# Antibody Fv variants against a DUF2285 domain-containing protein

The target was a DUF2285 domain-containing protein from the Rhizobium/Agrobacterium group.

Target sequence: MSDKLFSTRDEPLASEDLAVCRRVHEALCKRLDIDRSSEEAHRLGALIIELYRQGVHDETQLCLLAGGKQG

Starting Fv: VH: EVQLVQSGAEVKKPGASVKVSCKASGYTFGLEAYHWVRQAPGQGLEWIGYIDLGTGDITYARKFQGRVTMTADTSTSTVYMELSSLRSEDTAVYYCARSYFYLGPFLLYWGQGTLVTVSS VL: DVQVTQSPSSLSASVGDRVTITCRSSQSLLNSDGINMLSWYLHKPGKAPQLLIYEASNRASGVPDRFSGSGSGTDFTLTISSLQPEDFATYYCQQLYETPYTFGQGTKVEIK

Computed backbone of the complex, before any changes:
Amino acid sequence: MSDKLFSTRDEPLASEDLAVCRRVHEALCKRLDIDRSSEEAHRLGALIIELYRQGVHDETQLCLLAGGKQG
Amino acid sequence: EVQLVQSGAEVKKPGASVKVSCKASGYTFGLEAYHWVRQAPGQGLEWIGYIDLGTGDITYARKFQGRVTMTADTSTSTVYMELSSLRSEDTAVYYCARSYFYLGPFLLYWGQGTLVTVSS
Amino acid sequence: DVQVTQSPSSLSASVGDRVTITCRSSQSLLNSDGINMLSWYLHKPGKAPQLLIYEASNRASGVPDRFSGSGSGTDFTLTISSLQPEDFATYYCQQLYETPYTFGQGTKVEIK
Repeated sequence: MSDKLFSTRDEPLASEDLAVCRRVHEALCKRLDIDRSSEEAHRLGALIIELYRQGVHDETQLCLLAGGKQG
Repeated sequence: EVQLVQSGAEVKKPGASVKVSCKASGYTFGLEAYHWVRQAPGQGLEWIGYIDLGTGDITYARKFQGRVTMTADTSTSTVYMELSSLRSEDTAVYYCARSYFYLGPFLLYWGQGTLVTVSS
Repeated sequence: DVQVTQSPSSLSASVGDRVTITCRSSQSLLNSDGINMLSWYLHKPGKAPQLLIYEASNRASGVPDRFSGSGSGTDFTLTISSLQPEDFATYYCQQLYETPYTFGQGTKVEIK
């Protein structure tokens, strides 16, 4: 079944939501000395997005939760 | 780690269509953009277009408008590029490449390439 | 469309040489955030292209520090400080300021 008309996996984030996630990602990469082009940065991005989708929209709280959950 | 695995080589006649797949593995699928780039024999790299899974945007270079379609299947973590009305000058290696929301449109990971040969 | 032009089209150099490749854009690639939307790639026959430099000057993860990028606006440079045998390849710049995200014509680096 084609779903081009339903293209979105999963509710795309609005540009403003993505901007929040980008700022948090950048702040955490600077703080943790993570190369933005590394696999580690990719895992961090995925975590930030998951937290955002679960309802954590505050930048400070995102930084705390994603930064503290780095393994 | 992210891997982009493309479908195998294709041989097509002029006027046919080809659909190349690019399967993503690794952490997340769904908020990245996938670009298609080709290289004809003896030529440089040529950007074809992208499909942005984060925003839903699909954009093609004007040269390919009307002949190319890019789609995605989230259930299989696969993106597709279909090129129709093939001509001999469409003979090329076709690459998918991935960019990330936090890095901008820079093409960080690339698939291994798919040779499409169009011959009469 | 934004056009980018590389110079030289090809060059021949010895192991250990400093190599410089330029990329010129038909318009400024500096976006509203002050970021130069230009990347450099290495491409060897039979292999996928490899990102070397993004945002004009940032080295991608895993890329040796002999590779550096510089420039702003319309003029950009990729430098290989000490050429190694594995660096023979064709190098491409790409502008990512606006679609279509065009590539330079490529620079073939041959090692003696």

Every structure and outcome here reflects how a predictive model saw the interface, and none was measured in a laboratory.

## The heavy-chain loops and the light-chain edge

The first mutant was H:Leu53Met/L:Tyr54Val (H: and L: mark the binder's heavy and light chains, target residues have no prefix, and each chain is numbered sequentially). H:Leu53 in CDR-H2 had no consistent target contact, while framework residue L:Tyr54 grazed Asp35, Arg36 and Ser37. The pair was computed to be strongly unfavorable. The complex could not be modelled with confidence, so no contacts were available to explain the loss.

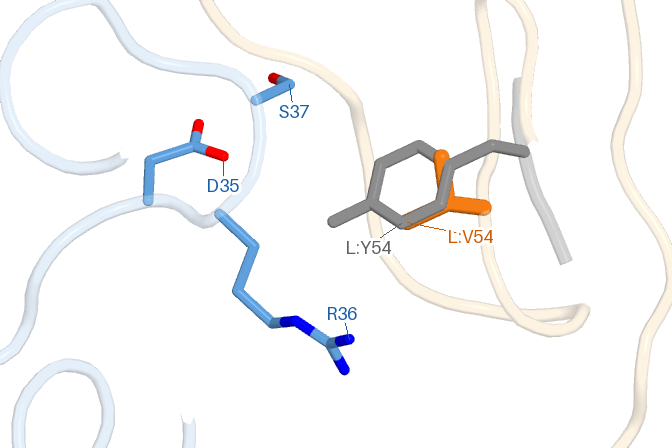
L:Tyr54Val beside Asp35, Arg36 and Ser37, with the old side chain in gray, the new one in orange and target residues in blue. These views use one predicted model apiece and draw its polar contacts as dashes; only those that persist from model to model count as bonds in the text.

H:Leu31Thr/H:Gly54Leu changed a CDR-H1 leucine that rested on Ile49 and a CDR-H2 glycine that just reached Pro12 and Leu13. This mutant far outperformed the start in silico and became the parent sequence. The binder shifted its pose, with H:Thr31 still on Ile49. H:Leu54 packed against Leu13, Leu18 and Ile49 and formed a main-chain hydrogen bond with Leu13, while H:Val2 gained Glu39 and H:Leu103 gained Ser37. Covering the hydrophobic patch probably helped, although neither substitution was tested alone.

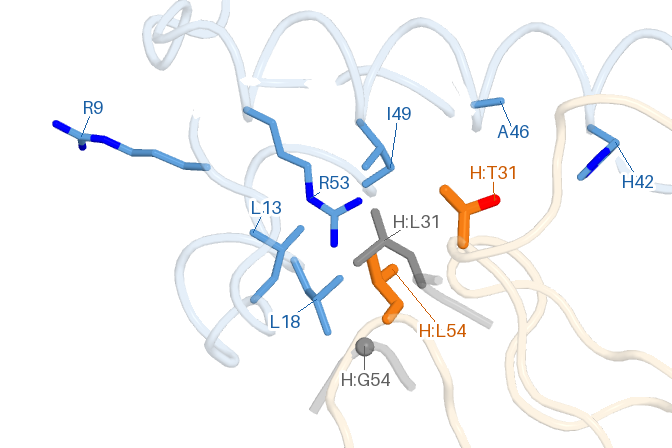
H:Leu31Thr/H:Gly54Leu with Leu13, Leu18, Ala46 and Ile49.

H:Phe101Trp/H:Leu103Tyr enlarged two CDR-H3 residues. H:Phe101 lay among the helical residues Leu18, Cys21, Arg22, Gly45 and Ile49, its backbone hydrogen-bonded to Arg22, and H:Leu103 touched Arg36 and Ser37. In silico, the mutant underperformed by a wide margin. The tryptophan kept those neighbors and added His25 but lost the hydrogen bond. The tyrosine held only Arg36, and H:Val2 left Glu39. The combined bulk may have kept the loop from seating well.

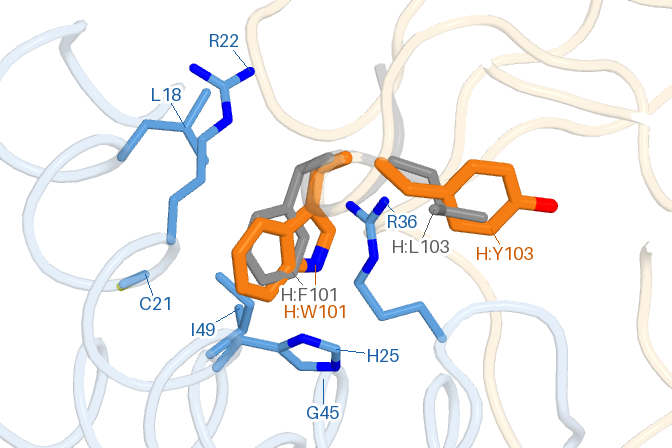
H:Phe101Trp/H:Leu103Tyr with Leu18, Arg22, His25, Arg36 and Ile49.

H:Glu32Asp/L:Leu96Val shortened a CDR-H1 glutamate that leaned on His42 and a CDR-L3 leucine with no lasting target contact. The change was computed to be favorable, and both substitutions entered the parent sequence. H:Asp32 only brushed His42, and L:Val96 also lacked a stable contact. A shorter acid might fit more easily beside the histidine, but the contacts did not explain the gain.

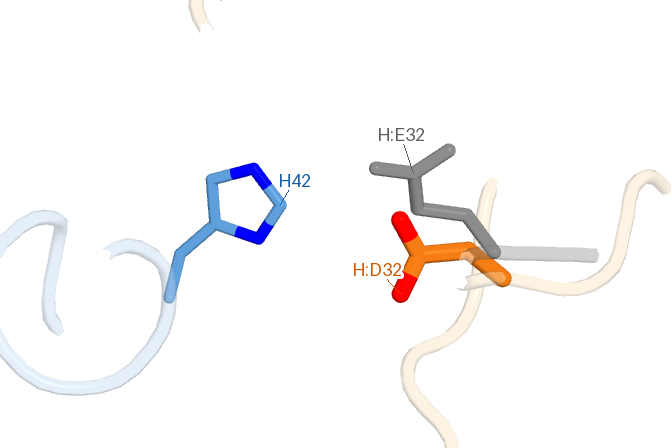
H:Glu32Asp next to His42.

H:Leu54Trp/L:Ala60Asp replaced the leucine on Leu13, Leu18 and Ile49, along with a CDR-L2 alanine that skimmed Ser37. It underperformed the parent sequence heavily in silico. The pose moved, and although L:Asp60 hydrogen-bonded to Ser37, H:Trp54 lost both the packing and the main-chain bond with Leu13. The indole was probably too large to let the two backbones meet.

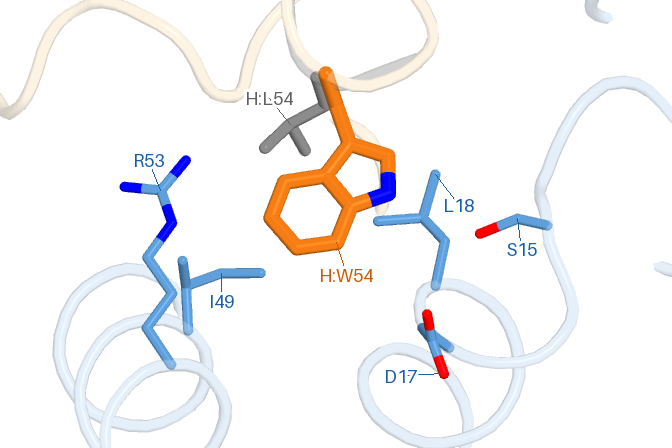
H:Leu54Trp near Leu18, Ile49 and Arg53, with the old binder superimposed on the new pose.

## CDR-H3 and the target helices

In H:Tyr100Ile/H:Leu103Thr, the original tyrosine lay against His42 and the leucine against Arg36 and Ser37. The result was computed to be highly unfavorable. H:Ile100 kept His42, but H:Thr103 retained only Arg36. Hydrogen bonds appeared from H:Asp32 to His42 and from the H:Tyr102 backbone to Arg36, while H:Thr28 left Ala46 and H:Tyr109 lost its bond to Glu39. Both replacements of H:Leu103 had given up Ser37, suggesting that leucine suited this target loop, though each came with a second substitution.

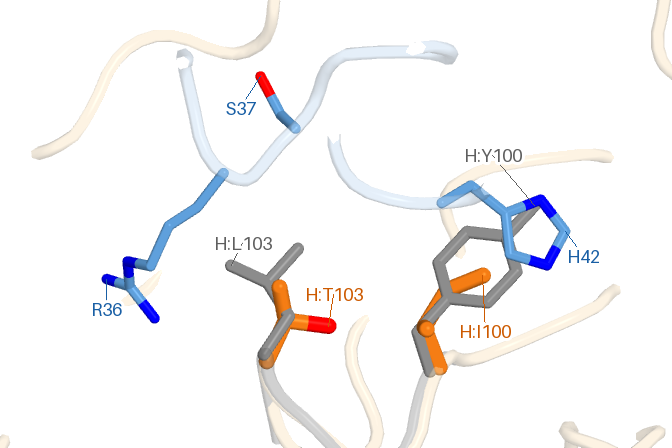
H:Tyr100Ile/H:Leu103Thr with Arg36, Ser37 and His42.

Next came H:Tyr102Asn/L:Asn58His. H:Tyr102 sat against His25, Ala41, His42 and Gly45 and hydrogen-bonded to the His42 backbone, whereas L:Asn58 in CDR-L2 hardly reached Arg36. The mutant underperformed in silico. L:His58 stayed peripheral. H:Asn102 hydrogen-bonded to His25 and the Arg22 backbone but abandoned Ala41, His42 and Gly45, and neighboring H:Phe101 lost Leu18 and its bond to Arg22. The new polar contacts apparently did not make up for a ring spanning the two helices.

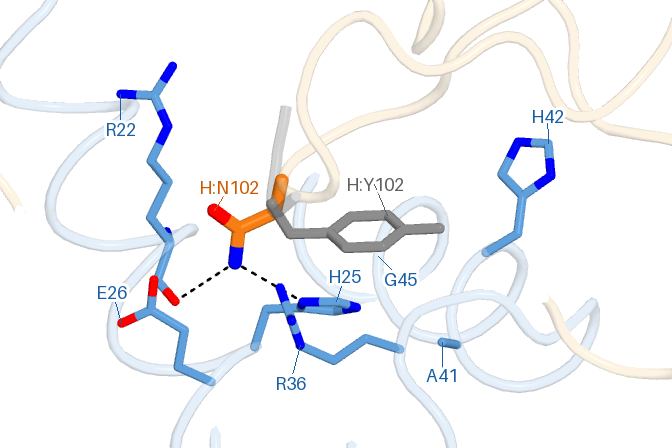
H:Tyr102Asn with Arg22, His25, Ala41, His42 and Gly45.

H:Tyr100Pro/H:Tyr102Trp altered the tyrosine on His42 and the one bridging His25 and Ala41. It was computed to be roughly neutral, and the parent sequence was kept. H:Trp102 preserved the tyrosine's packing partners and hydrogen-bonded to the backbone of Arg36 instead of His42. H:Pro100 made only faint contact with His42, and H:Thr28 left Ala46. This suggested that position H:102 could accept a larger ring and that H:100 did not need one.

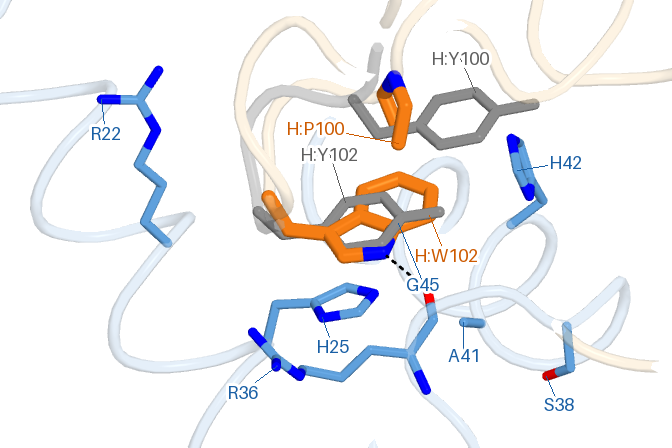
H:Tyr100Pro/H:Tyr102Trp with His25, Arg36, Ala41 and His42.

H:Tyr102Trp/H:Leu108His paired the same replacement of the bridging tyrosine with a change to a CDR-H3 leucine that touched Ser37. This combination was computed to be unfavorable. The tryptophan made the same contacts as before, H:His108 still met Ser37, and H:Thr28 again left Ala46. The contacts offered no clear cause: the more polar histidine may have been costly, or H:Pro100 may previously have offset a penalty from the tryptophan.

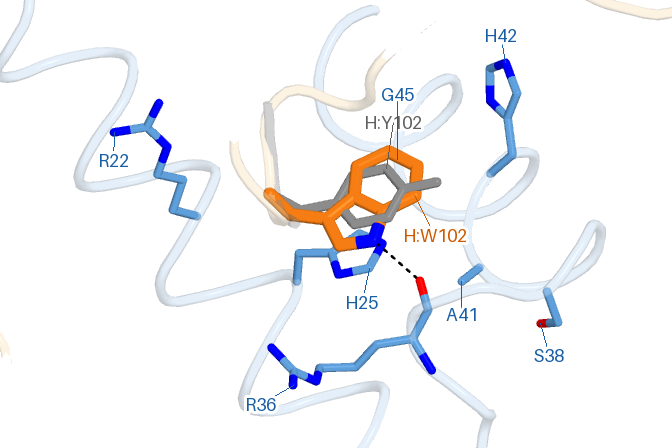
H:Tyr102Trp among His25, Arg36, Ala41, His42 and Gly45.

H:Tyr102Leu/L:Ser61Val put an aliphatic side chain in place of the ring on His25, Ala41, His42 and Gly45, and changed a CDR-L2 serine that contacted Ser37 and Ser38. The mutant underperformed severely in silico. L:Val61 kept the serine's contacts, including a backbone hydrogen bond to Ser37, and added Asp35. H:Leu102 traded Ala41 and His42 for Cys21 and Arg22, where H:Phe101 lost its packing. The leucine seemed to intrude on its neighbor's site while leaving part of its own empty.

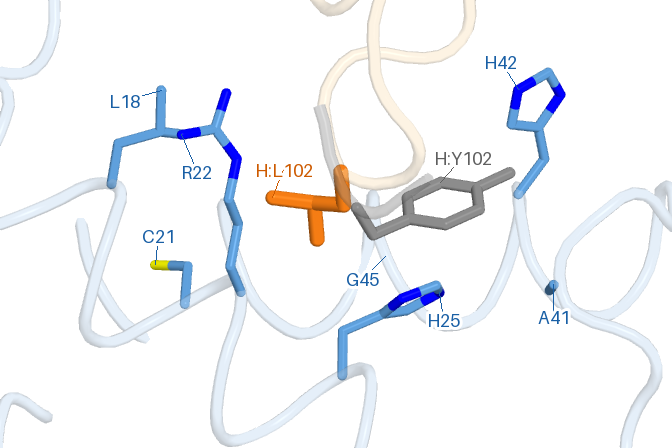
H:Tyr102Leu with Cys21, Arg22, His25, Ala41 and His42.

H:Phe101Trp/H:Tyr102Phe exchanged both rings lying on the helices, the first centered on Leu18 and Ile49 and the second on His25 and His42. In silico it was on a par with the parent sequence and was not adopted. Each residue kept its packing but lost its hydrogen bond, while H:Tyr27 bonded to Arg43 and H:Asp32 to His42. Aromatic coverage thus appeared to matter more than those two lost bonds. The tolerance of H:Trp101 also cast suspicion on its earlier partner, H:Leu103Tyr.

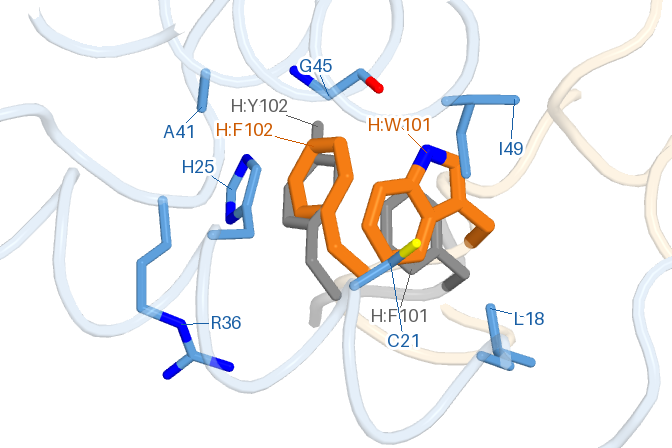
H:Phe101Trp/H:Tyr102Phe with Leu18, Cys21, His25, Ala41 and Ile49.

## CDR-H2, CDR-H1 and the aromatic center

H:Leu54Ile/H:Tyr100Phe modified the leucine on Leu13, Leu18 and Ile49 and the tyrosine on His42. The computed outcome was essentially unchanged, so the parent sequence stood. Both new residues reproduced the old contacts, including the main-chain bond with Leu13. The backbones of H:Gly30 and H:Leu53 gained hydrogen bonds to Arg53, and H:Tyr109 lost its bond to Glu39. Either leucine or isoleucine seemed to fit the hydrophobic patch.

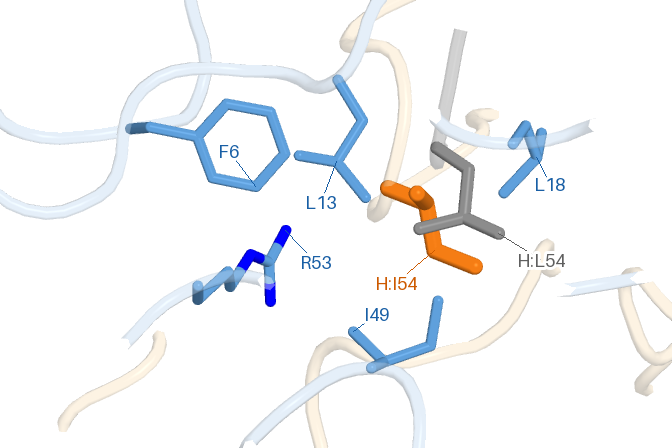
H:Leu54Ile with Phe6, Leu13, Leu18, Ile49 and Arg53.

H:Thr55Trp/H:Phe101Met involved a CDR-H2 threonine at the fringe of Pro12, Leu13 and Leu18, and the phenylalanine spanning Leu18, Cys21, Arg22, Gly45 and Ile49. It was computed to be very unfavorable. In a shifted pose, H:Trp55 lay on Ser15 and Leu18, while H:Met101 kept only Leu18 and the backbone bond to Arg22. H:Leu54 lost Ile49, and H:Tyr102 lost Ala41 and its bond to His42. The missing ring, the added bulk or both may have unseated the center of the interface.

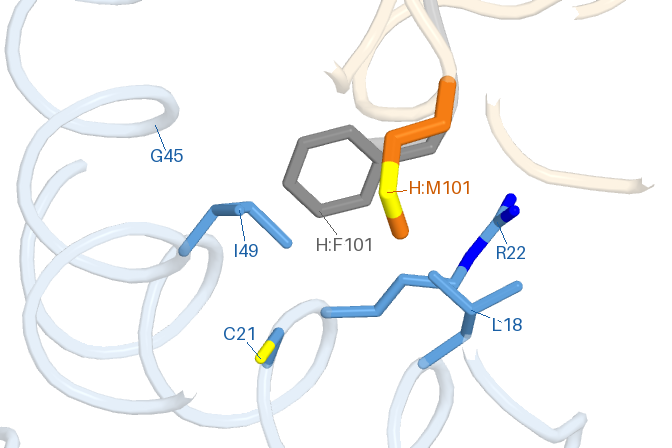
H:Phe101Met with Leu18, Cys21, Arg22, Gly45 and Ile49.

H:Tyr27Thr/L:Ala60Phe removed a CDR-H1 ring from Arg43 and added one where alanine had grazed Ser37. The mutant roughly matched the parent sequence in silico and was not carried forward. H:Thr27 hydrogen-bonded to His42, and L:Phe60 packed against Ser37 as H:Leu108 lost that contact. These edge positions appeared to swap one modest interaction for another.

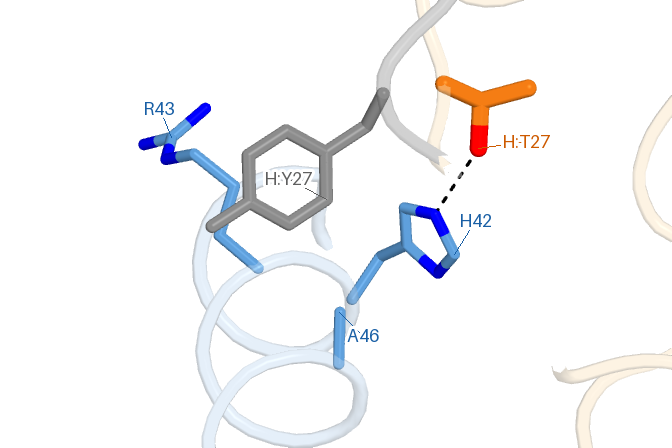
H:Tyr27Thr near His42, Arg43 and Ala46.

H:Tyr102Phe/L:Ala60Gly took the hydroxyl from the tyrosine bonded to His42 and the methyl from the alanine near Ser37. This pair underperformed in silico. L:Gly60 remained marginal, but H:Phe102 moved from Ala41 and His42 toward Cys21, Arg22 and Ile49, and H:Phe101 lost Cys21 and Gly45. Phenylalanine had stayed in place beside H:Trp101, so the hydroxyl may help position the ring only in some settings. An effect of the flexible glycine could not be excluded.

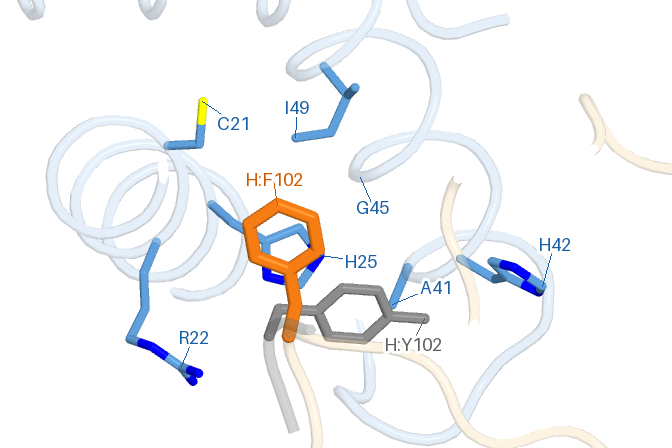
H:Tyr102Phe with Cys21, Arg22, His25, His42 and Ile49.

H:Gly56His/H:Tyr100Pro changed a CDR-H2 glycine that scarcely met Pro12 and the tyrosine resting on His42. It outperformed in silico and became the parent sequence. H:His56 packed against Phe6 and Pro12, while H:Pro100 largely released His42. H:Asp32 gained a hydrogen bond to that histidine, and H:Tyr109 lost its bond to Glu39. The imidazole's contact with the target's N-terminal loop was a plausible source of the gain, but the proline may also have contributed.

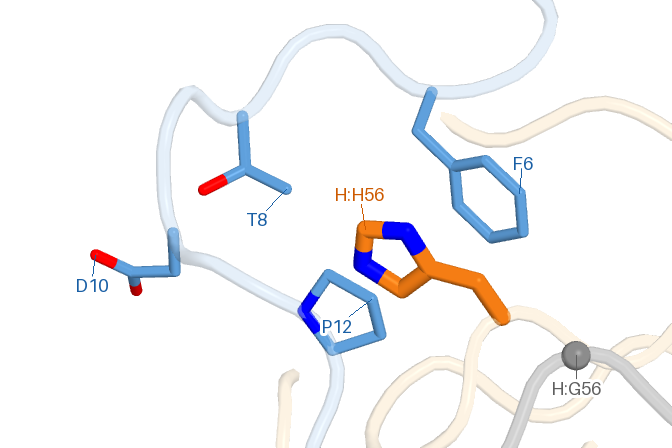
H:Gly56His with Phe6, Thr8, Asp10 and Pro12.

H:Thr28Gly/H:Tyr102Phe trimmed two residues that hydrogen-bonded to His42, of which the CDR-H1 threonine also packed against His42 and Ala46. The effect was computed to be about neutral, leaving the parent sequence in place. H:Gly28 only brushed Ala46, and H:Phe102 held the tyrosine's packing without its bond. The H:Val2 backbone bonded to Glu39, and H:Leu54 lost Leu18. With the ring still seated, both hydrogen bonds to His42 seemed dispensable.

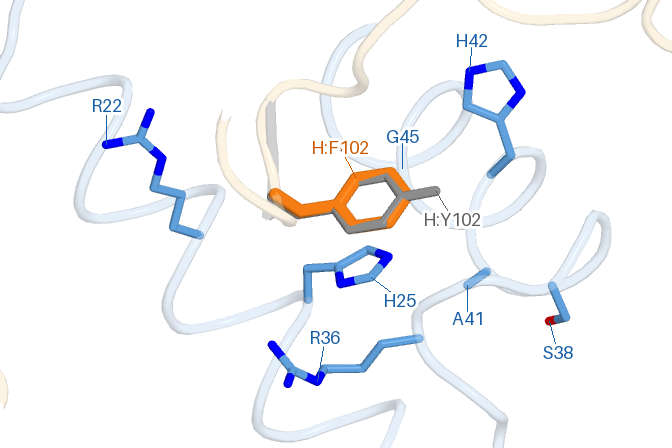
H:Tyr102Phe beside His25, Ala41, His42 and Gly45.

H:Thr55Tyr/H:Phe101Val enlarged the threonine bordering Pro12, Leu13 and Leu18 and shrank the phenylalanine that reached from Leu18 to Ile49. It was computed to be strongly unfavorable. H:Tyr55 touched Ser15 and Leu18, but H:Val101 lost all of the ring's packing and kept only the backbone bond to Arg22. H:Tyr102 also left Ala41. Valine was probably too small for the site, although loss of the ring again coincided with a bulky residue at H:55.

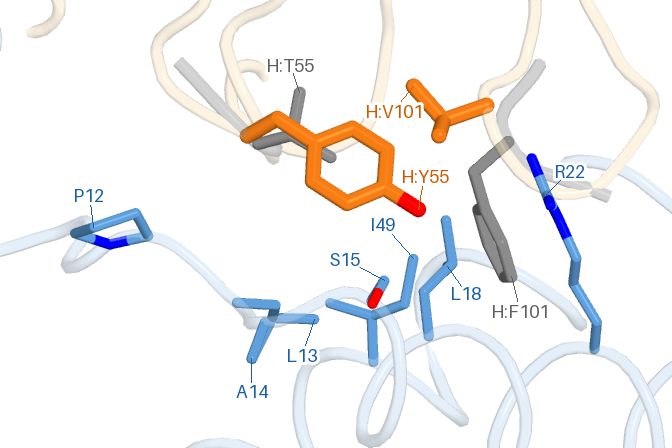
H:Thr55Tyr/H:Phe101Val with Ser15, Leu18, Arg22 and Ile49.

## The whole interface

The best design carried H:Leu31Thr/H:Glu32Asp/H:Gly54Leu/H:Gly56His/H:Tyr100Pro/L:Leu96Val. It far outperformed the start in silico, and its interface was predicted with confidence.

Final Fv: VH: EVQLVQSGAEVKKPGASVKVSCKASGYTFGTDAYHWVRQAPGQGLEWIGYIDLLTHDITYARKFQGRVTMTADTSTSTVYMELSSLRSEDTAVYYCARSPFYLGPFLLYWGQGTLVTVSS VL: DVQVTQSPSSLSASVGDRVTITCRSSQSLLNSDGINMLSWYLHKPGKAPQLLIYEASNRASGVPDRFSGSGSGTDFTLTISSLQPEDFATYYCQQVYETPYTFGQGTKVEIK

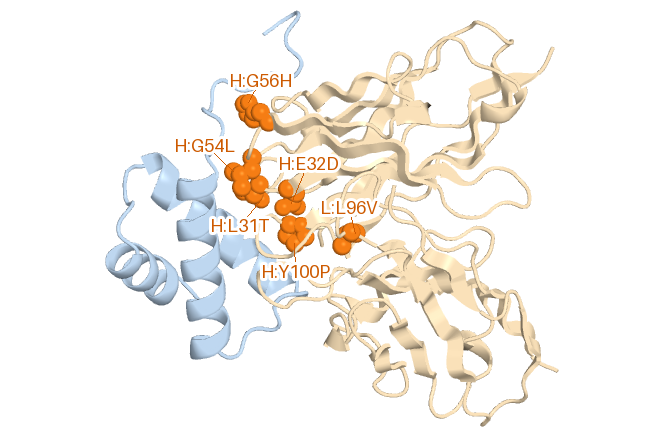
The final complex, with the target in pale blue, the binder in pale orange and side chains that differ from the start as orange spheres.

The predictions favored two aromatic residues across the target helices: one at H:101 over Leu18, Cys21, Arg22, Gly45 and Ile49, and one at H:102 over His25, Ala41, His42 and Gly45. Phenylalanine followed by tyrosine was the most dependable pairing, with other rings tolerated only in some combinations. They also favored leucine or isoleucine at H:54, covering Leu13, Leu18 and Ile49 while allowing the main-chain bond with Leu13.

Around this center, the preferred design had threonine at H:31, aspartate at H:32 bonded to His42, proline at H:100, and histidine at H:56 on Phe6 and Pro12. H:Ile51, H:Leu53, H:Ile58 and framework residues H:Thr71 to H:Thr74 were also modelled against Leu5 to Thr8. The loop from Arg36 to Ser38 met H:Leu103, H:Leu108, L:Tyr54 and L:Ser61, with an untested salt bridge from L:Glu55 to Arg36.

Bearing in mind that every mutant carried two substitutions, the predictions argued against non-aromatic residues at H:101 or H:102, bulky rings at H:54 or H:55, replacing H:Leu103, and changing H:Leu53 and L:Tyr54 together.